The binder covered a surface of a Microgenomates group metallopeptidase family protein formed by the start of the chain, a proline-rich loop bearing a tryptophan, and a short, largely nonpolar helix with the loop that follows it. All structures and outcomes described here came from computational prediction, and none was measured in the laboratory.

The target sequence: MTLREFEQLVAEALDSIPPEFRKLMDNVEVVVEVWPNPSNPHLFGLYHGVPQTKRTNYHSVLPDKISIFAGPIVMAYGDNPEVIKEQVRNTVLHEVGHHFGMSDEEIRRAEK

The starting binder, a 69-residue minibinder: SEEELAELDARFKIEQAGADADFKSQLREAGENGESPEVVKRIIADFRGRKRRIQSAYNSFRADILAQQ

The two are predicted to dock like this:
């Protein structure tokens, strides 16, 4: 699987995100990277920003960012497009849910 | 680039080591718990599947990097 193909699958997975999560992502940029920091080499995704539950007005100038890491995902789950889209969707839900103070249980229910 | 290939090689080694460690841990636990032969066969099959996925991903990413040079 090429990085371009992975990027297309990410775009398709984002279209499947529940509407309530998509609303929370209005000021969030999703970017695809190949590898995370070597200190956490198996990481699938990372949210960059101040958690919404702790946010003040001082961060209104910069958009938040979610990195999605192609290398770890493809190595863990293979290159089946439907499996990749499912794992990307779940990664985004986990990162957004965590940022907005949702419990792991609430996030798991949304993944289903 | 040579940097991208070196990073890919390093990440491949990390993923293989993780798969090997998980496999050894799962076999040890299965032995300690007296798990059935069917459970052991599943652990082996899962390990082999994981190794194949890691190798396939490595080959694909390597080909992609080389095609960009």
């Amino acid at each position: 699987m090429t990085l371009r193909e992975f990027e297309q699958l990410v775009a398709e997975a984002l279209d499947s995100i529940p509407p309530e999560f998509r609303k929370l992502m209005d000021n969030v940029e999703v970017v695809v990277e190949v590898w995370p920091n070597p200190s956490n080499p198996h990481l699938f995704g990372l949210y960059h920003g101040v958690p919404q539950t702790k946010r003040t007005n001082y961060h209104s100038v910069l958009p938040d960012k979610i990195s999605i890491f192609a290398g770890p995902i493809v190595m863990a789950y293979g290159d089946n497009p439907e499996v990749i889209k499912e794992q990307v969707r779940n990664t985004v839900l986990h990162e957004v849910g965590h940022h907005f103070g949702m419990s792991d249980e609430e996030i798991r229910r949304a993944e289903k | 680039s040579e940097e991208e290939l070196a990073e890919l090689d390093a990440r491949f080694k990390i993923e293989q080591a993780g798969a090997d460690a998980d496999f050894k841990s799962q076999l040890r636990e299965a032995g300690e718990n007296g798990e059935s032969p069917e459970v052991v066969k599943r652990i082996i099959a899962d390990f082999r599947g994981r190794k194949r996925r890691i190798q396939s991903a490595y080959n694909s990413f390597r080909a992609d990097i080389l095609a960009q040079q």

The binder's first helix lay along target W35 to H42, while its second crossed target G71 to G78 and reached M1 and T2. Each design was built on, and compared with, the best so far, which I call the reference.

The first swap was E15M, in the binder's first helix, where the glutamate had hydrogen-bonded to target H42 and rested on M75. The calculation strongly favored it, and it became the reference. The methionine packed against target H42, P72 and M75. Those rings and the thioether probably made a better home for a flexible nonpolar chain than for a carboxylate, which is costly to shield from water.

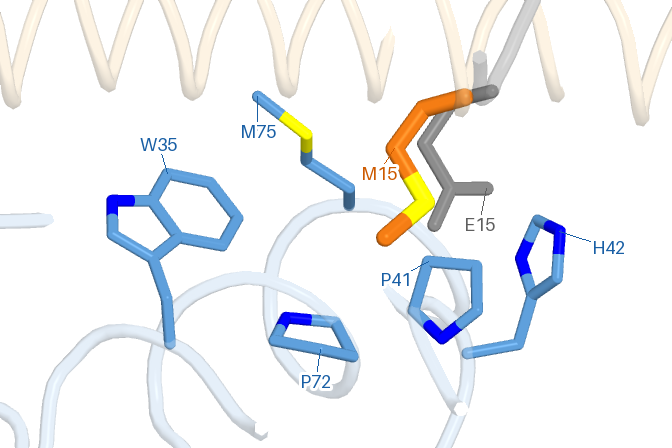
E15M beside target H42, P72 and M75, with the old side chain gray, the new one orange and target residues blue. These views use one predicted model apiece and draw its polar contacts as dashes; the text goes by what most predictions agree on, which may be fewer bonds.

D64E lengthened an acid on the binder's second helix that had leaned on target T2. The calculation had no real preference, so the reference stayed. The glutamate kept T2, reached L3 and hydrogen-bonded to the L3 backbone, but these additions brought no evident advantage.

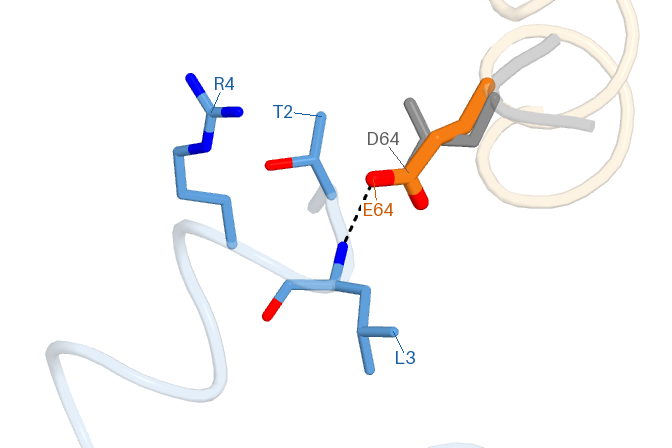
D64E with target T2, L3 and R4.

R53L replaced a second-helix arginine that had hydrogen-bonded to the backbone of target A76 and lain across A76, Y77 and G78. This design was heavily disfavored. Leucine only grazed target M75, A76 and G78. Exposed carbonyls at the end of a helix suit a long, positively charged donor, and leucine presumably lacked both the reach and the chemistry.

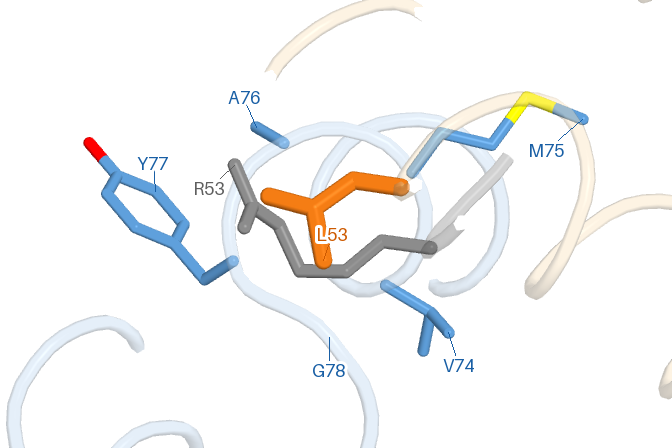
R53L with target M75, A76, Y77 and G78.

The next design combined R11Q and Y58W. Binder R11 had packed against target W35 and P38 and hydrogen-bonded to the P36 backbone, whereas binder Y58 had only brushed M75. The pair was strongly disfavored by the calculation, and the binder could not be placed reliably. Glutamine may have been too short to replace arginine along the loop, or tryptophan too bulky for its site; the two effects could not be separated.

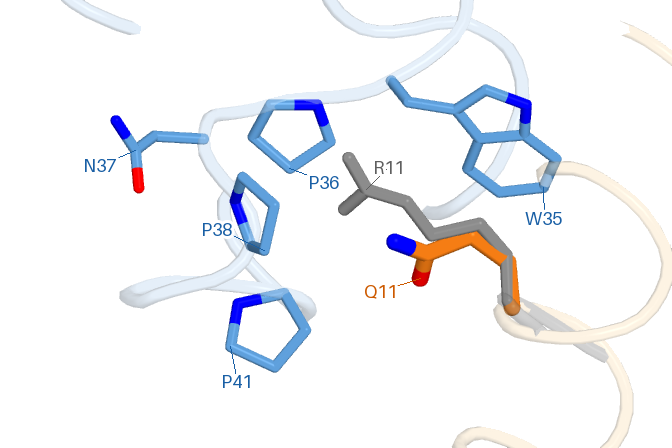
R11Q, laid onto the earlier design's pose, with target W35, P36 and P38.

R11K changed the same arginine, alongside I54V in the second helix, where the isoleucine had rested on target M75. The calculation disfavored this design by a wide margin, leaving its docking uncertain. Lysine kept the charge but lacked the flat guanidinium group that can lie against rings, and valine offered M75 less surface. Either loss could have been responsible.

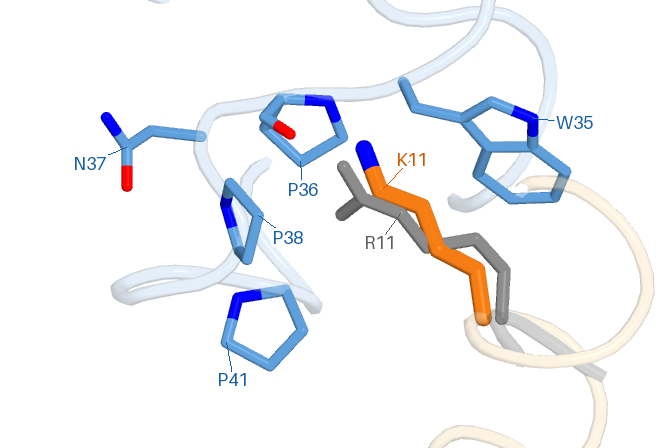
R11K, laid onto the earlier design's pose, with target W35, P36 and P38.

L8F and F61Q altered both helices at once. Binder L8 had touched target W35, and binder F61 had covered G71 and V74. Together they were sharply disfavored, and no dependable complex emerged. A glycine leaves room on a helix surface for an aromatic ring, which polar glutamine would replace poorly, though a larger residue crowding W35 was also a possible cause.

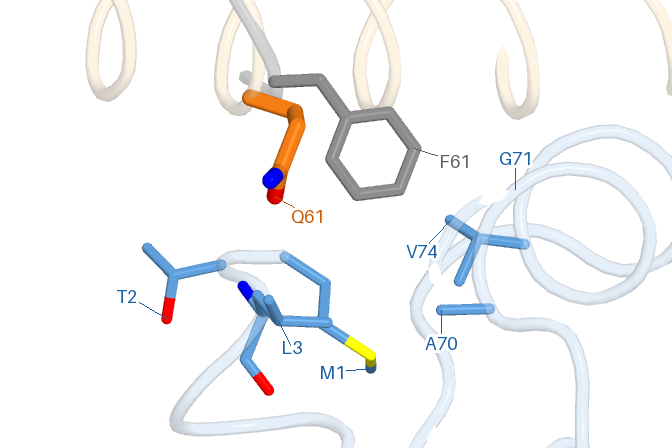
F61Q, laid onto the earlier design's pose, with target G71 and V74.

M15K came with A57S. The binder's methionine had sat among target H42, P72 and M75, and its alanine against V74 and M75. The calculation strongly disfavored the combination and gave no trustworthy arrangement of the chains. Both swaps brought polar groups to the nonpolar patch around M75, a plausible cost that I could not assign to either alone.

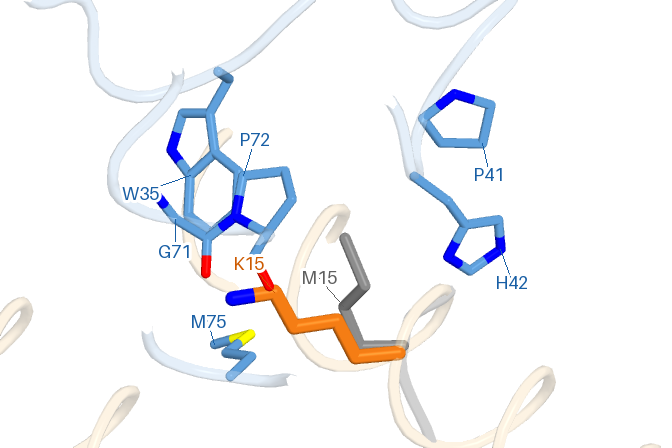
M15K, laid onto the earlier design's pose, with target H42, P72 and M75.

E7P put proline in the binder's first helix, in place of a glutamate that had packed against target W35. It was heavily disfavored, and the binder's position became uncertain. Proline lacks the amide hydrogen needed within a helix, so it may have distorted the turn facing W35 as well as removing the glutamate's contact.

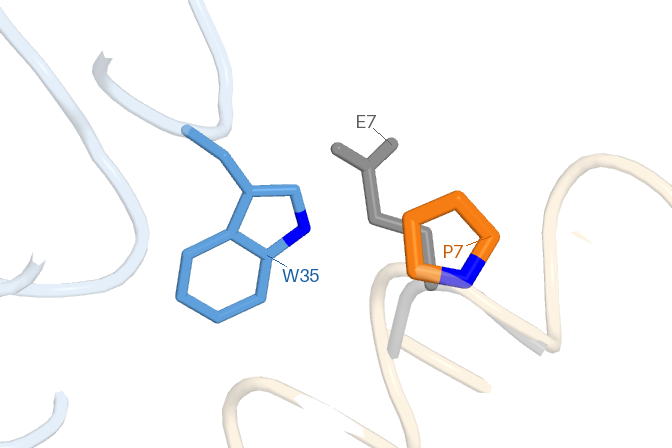
E7P, laid onto the earlier design's pose, with target W35.

K13P put proline farther along that helix, at a lysine with no persistent contact to the target. The calculation clearly favored this design, which became the reference. The proline made no lasting contact either, but binder M15 now also reached target W35 and P41, and binder F61 reached M75. The effect was therefore probably indirect, perhaps a small change in helix shape that seated other side chains more closely.

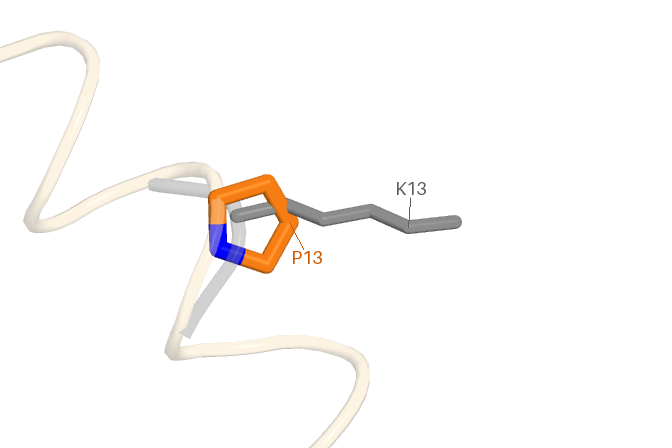
K13P, with no target residue near enough to be drawn.

R11Y exchanged the binder arginine lying on target W35 and P38, and bonded to the P36 backbone, for an aromatic residue. It was disfavored by the calculation. Tyrosine preserved those interactions and added target P41, but binder L8 and M15 both lost touch with W35. The rigid ring may have gained its place at its neighbors' expense.

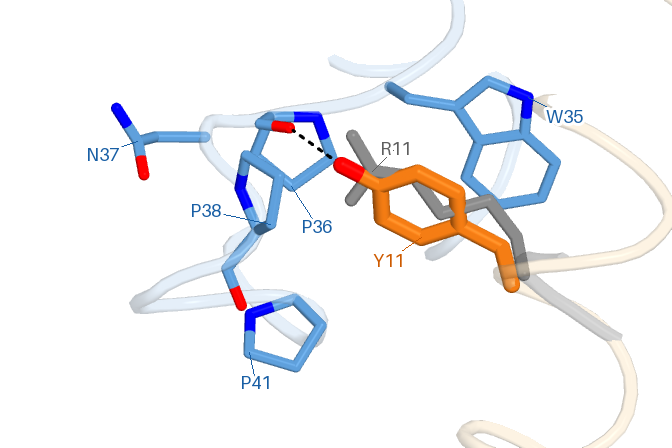
R11Y with target W35, P36, P38 and P41.

R53F tried an aromatic ring at the binder arginine that had bonded to the target's A76 backbone and lain over Y77 and G78. The calculation strongly disfavored it and could not settle on a binding mode. Like leucine, phenylalanine has no side-chain donor, which strengthened the inference that this site needed arginine's polar tip more than nonpolar bulk.

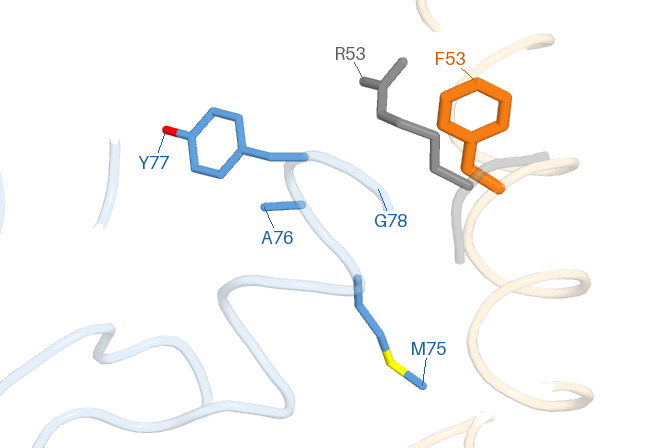
R53F, laid onto the earlier design's pose, with target A76, Y77 and G78.

S60D and D64E were then made together in the second helix. Binder S60 had hydrogen-bonded to the backbone of target M1, and D64 had packed on T2 and bonded to its backbone. This design was clearly favored, and both swaps passed into the reference. D60 kept the M1 bond, although it sat near the like charge of target D79. E64 packed against target T2 and L3 and bonded to the backbone of L3 and R4, while binder F61 traded M75 for L3. Acids suit the free amides at the start of a helix, which may have helped, but D64E alone had made little difference earlier.

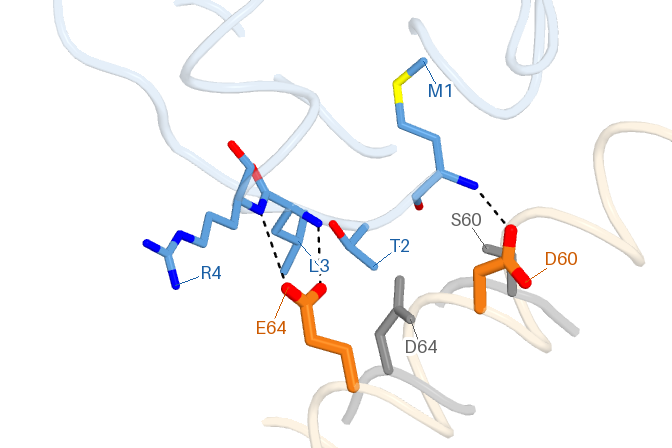
S60D and D64E with target M1, T2, L3 and R4.

M15L was paired with G18S in the first helix. Binder M15 had by now been touching target W35, P41, H42, P72 and M75, while G18 had scarcely met H42. The calculation disfavored the pair severely, and the complex was poorly defined. Branched leucine may have fitted less well than methionine, or serine may have intruded where glycine left space.

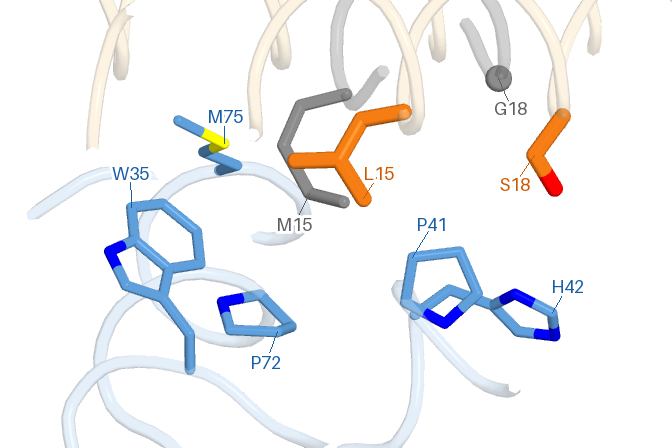
M15L and G18S with target W35, P41, H42, P72 and M75.

L8V and A57Y shrank the binder leucine touching target W35 and enlarged the alanine facing V74 and M75. The design was strongly disfavored, with no reliable placement on the target. Tyrosine could easily have overfilled the close approach between the helices, but valine, shorter and less suited to a helix, might also have contributed.

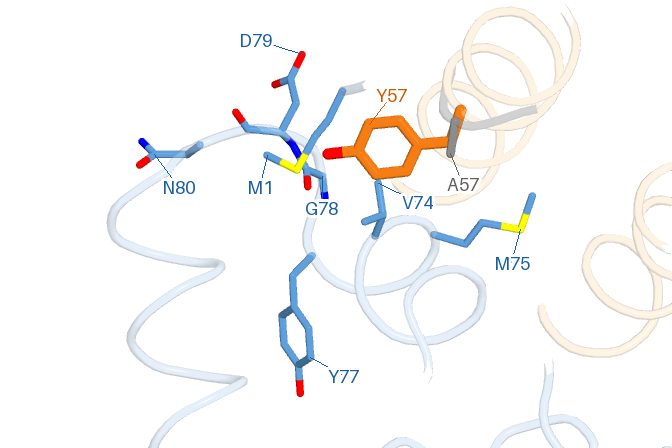
A57Y, laid onto the earlier design's pose, with target V74 and M75.

D60Q removed the charge from the binder aspartate that had bonded to the target's M1 backbone close to D79. The calculation disfavored it. Glutamine kept the M1 bond and added one to D79, yet binder E64 lost its packing on L3 and its bond to R4, and F61 moved from L3 back to M75. Accommodating the longer side chain may have drawn the binder away from the target's first helix.

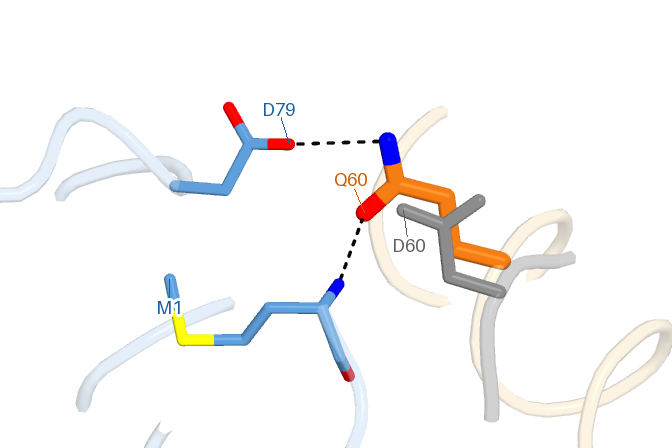
D60Q with target M1 and D79.

E64D shortened the binder glutamate that had packed on target T2 and L3 and bonded to the L3 and R4 backbone. It was neither favored nor disfavored, and E64 stayed. Aspartate retained the T2 contact and the L3 bond, while binder F61 lost L3. Either acid evidently served, suggesting that the earlier paired gain owed more to position 60.

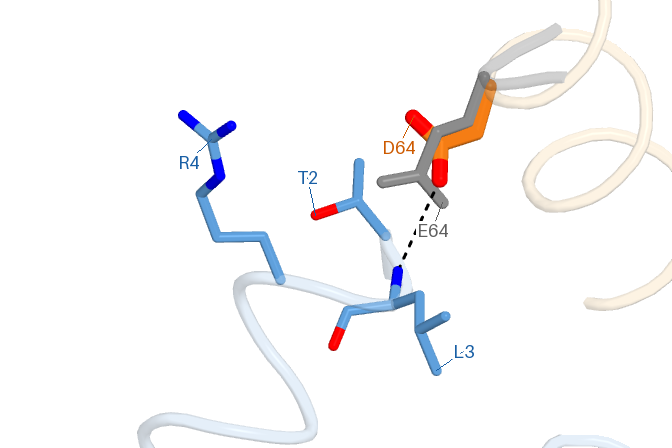
E64D with target T2, L3 and R4.

R11Y was tried again on the newer reference, where the binder's arginine still lay against target W35 and P38 and bonded to P36. Once more it was disfavored by the calculation. Tyrosine kept those contacts and added P41, this time with no losses elsewhere. Displaced neighbors therefore could not be the whole explanation, and the contacts did not account for the preference for arginine.

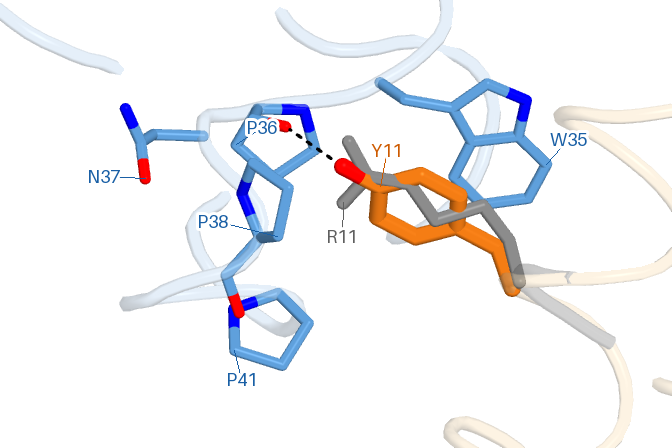
R11Y with target W35, P36, P38 and P41.

D60V put a small nonpolar residue in place of the binder aspartate bonded to target M1 and near D79. The calculation rated it about level with the reference, which stood. Valine gave up the hydrogen bond and packed against target M1 and T2. That packing and relief from charge repulsion may have offset the lost bond, so an acid was not essential here.

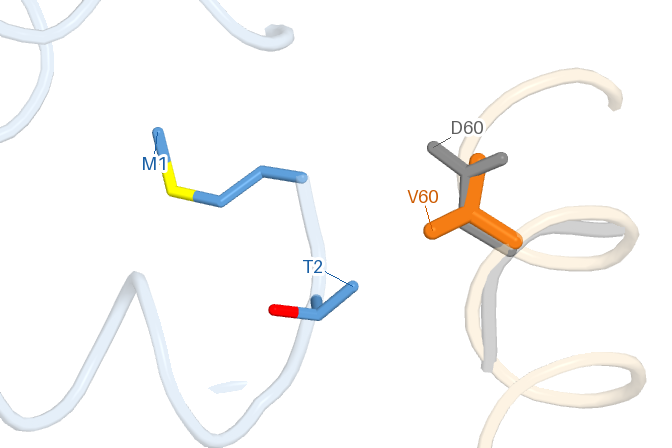
D60V with target M1 and T2.

The best design overall carried K13P, E15M, S60D and D64E. It was strongly favored over the starting binder, and its interface was predicted with confidence.

Its sequence: SEEELAELDARFPIMQAGADADFKSQLREAGENGESPEVVKRIIADFRGRKRRIQSAYNDFRAEILAQQ

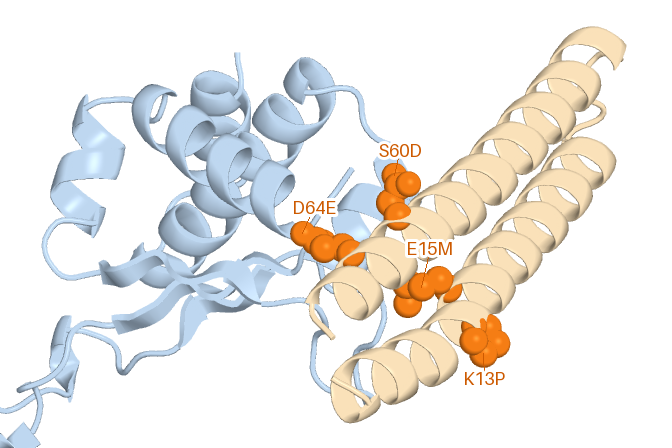
The final complex, with the target pale blue, the binder pale orange and the side chains that differ from the start as orange spheres.

The predictions favored a binder with a flexible nonpolar side chain, methionine, at position 15, between the target's W35 loop and M75, and with arginines on either side. Binder R11 lay along target W35 and P38 and bonded to the P36 backbone, and R53 bonded to the backbone of A76. Binder E7 and L8 covered W35, I14 met P41, and I54, A57 and F61 covered the patch from G71 to M75. Keeping position 57 small and 61 aromatic looked prudent, though those positions were changed only in pairs. Near the start of the target chain, either acid served at binder position 64, and compact aspartate or valine at 60. Proline was favored at 13, away from the contact surface.

The swaps to avoid, by these predictions, were proline at 7, tyrosine at 11, leucine or phenylalanine at 53, glutamine at 60 and, probably, charge at 15. An added contact or hydrogen bond was not enough by itself to improve predicted binding.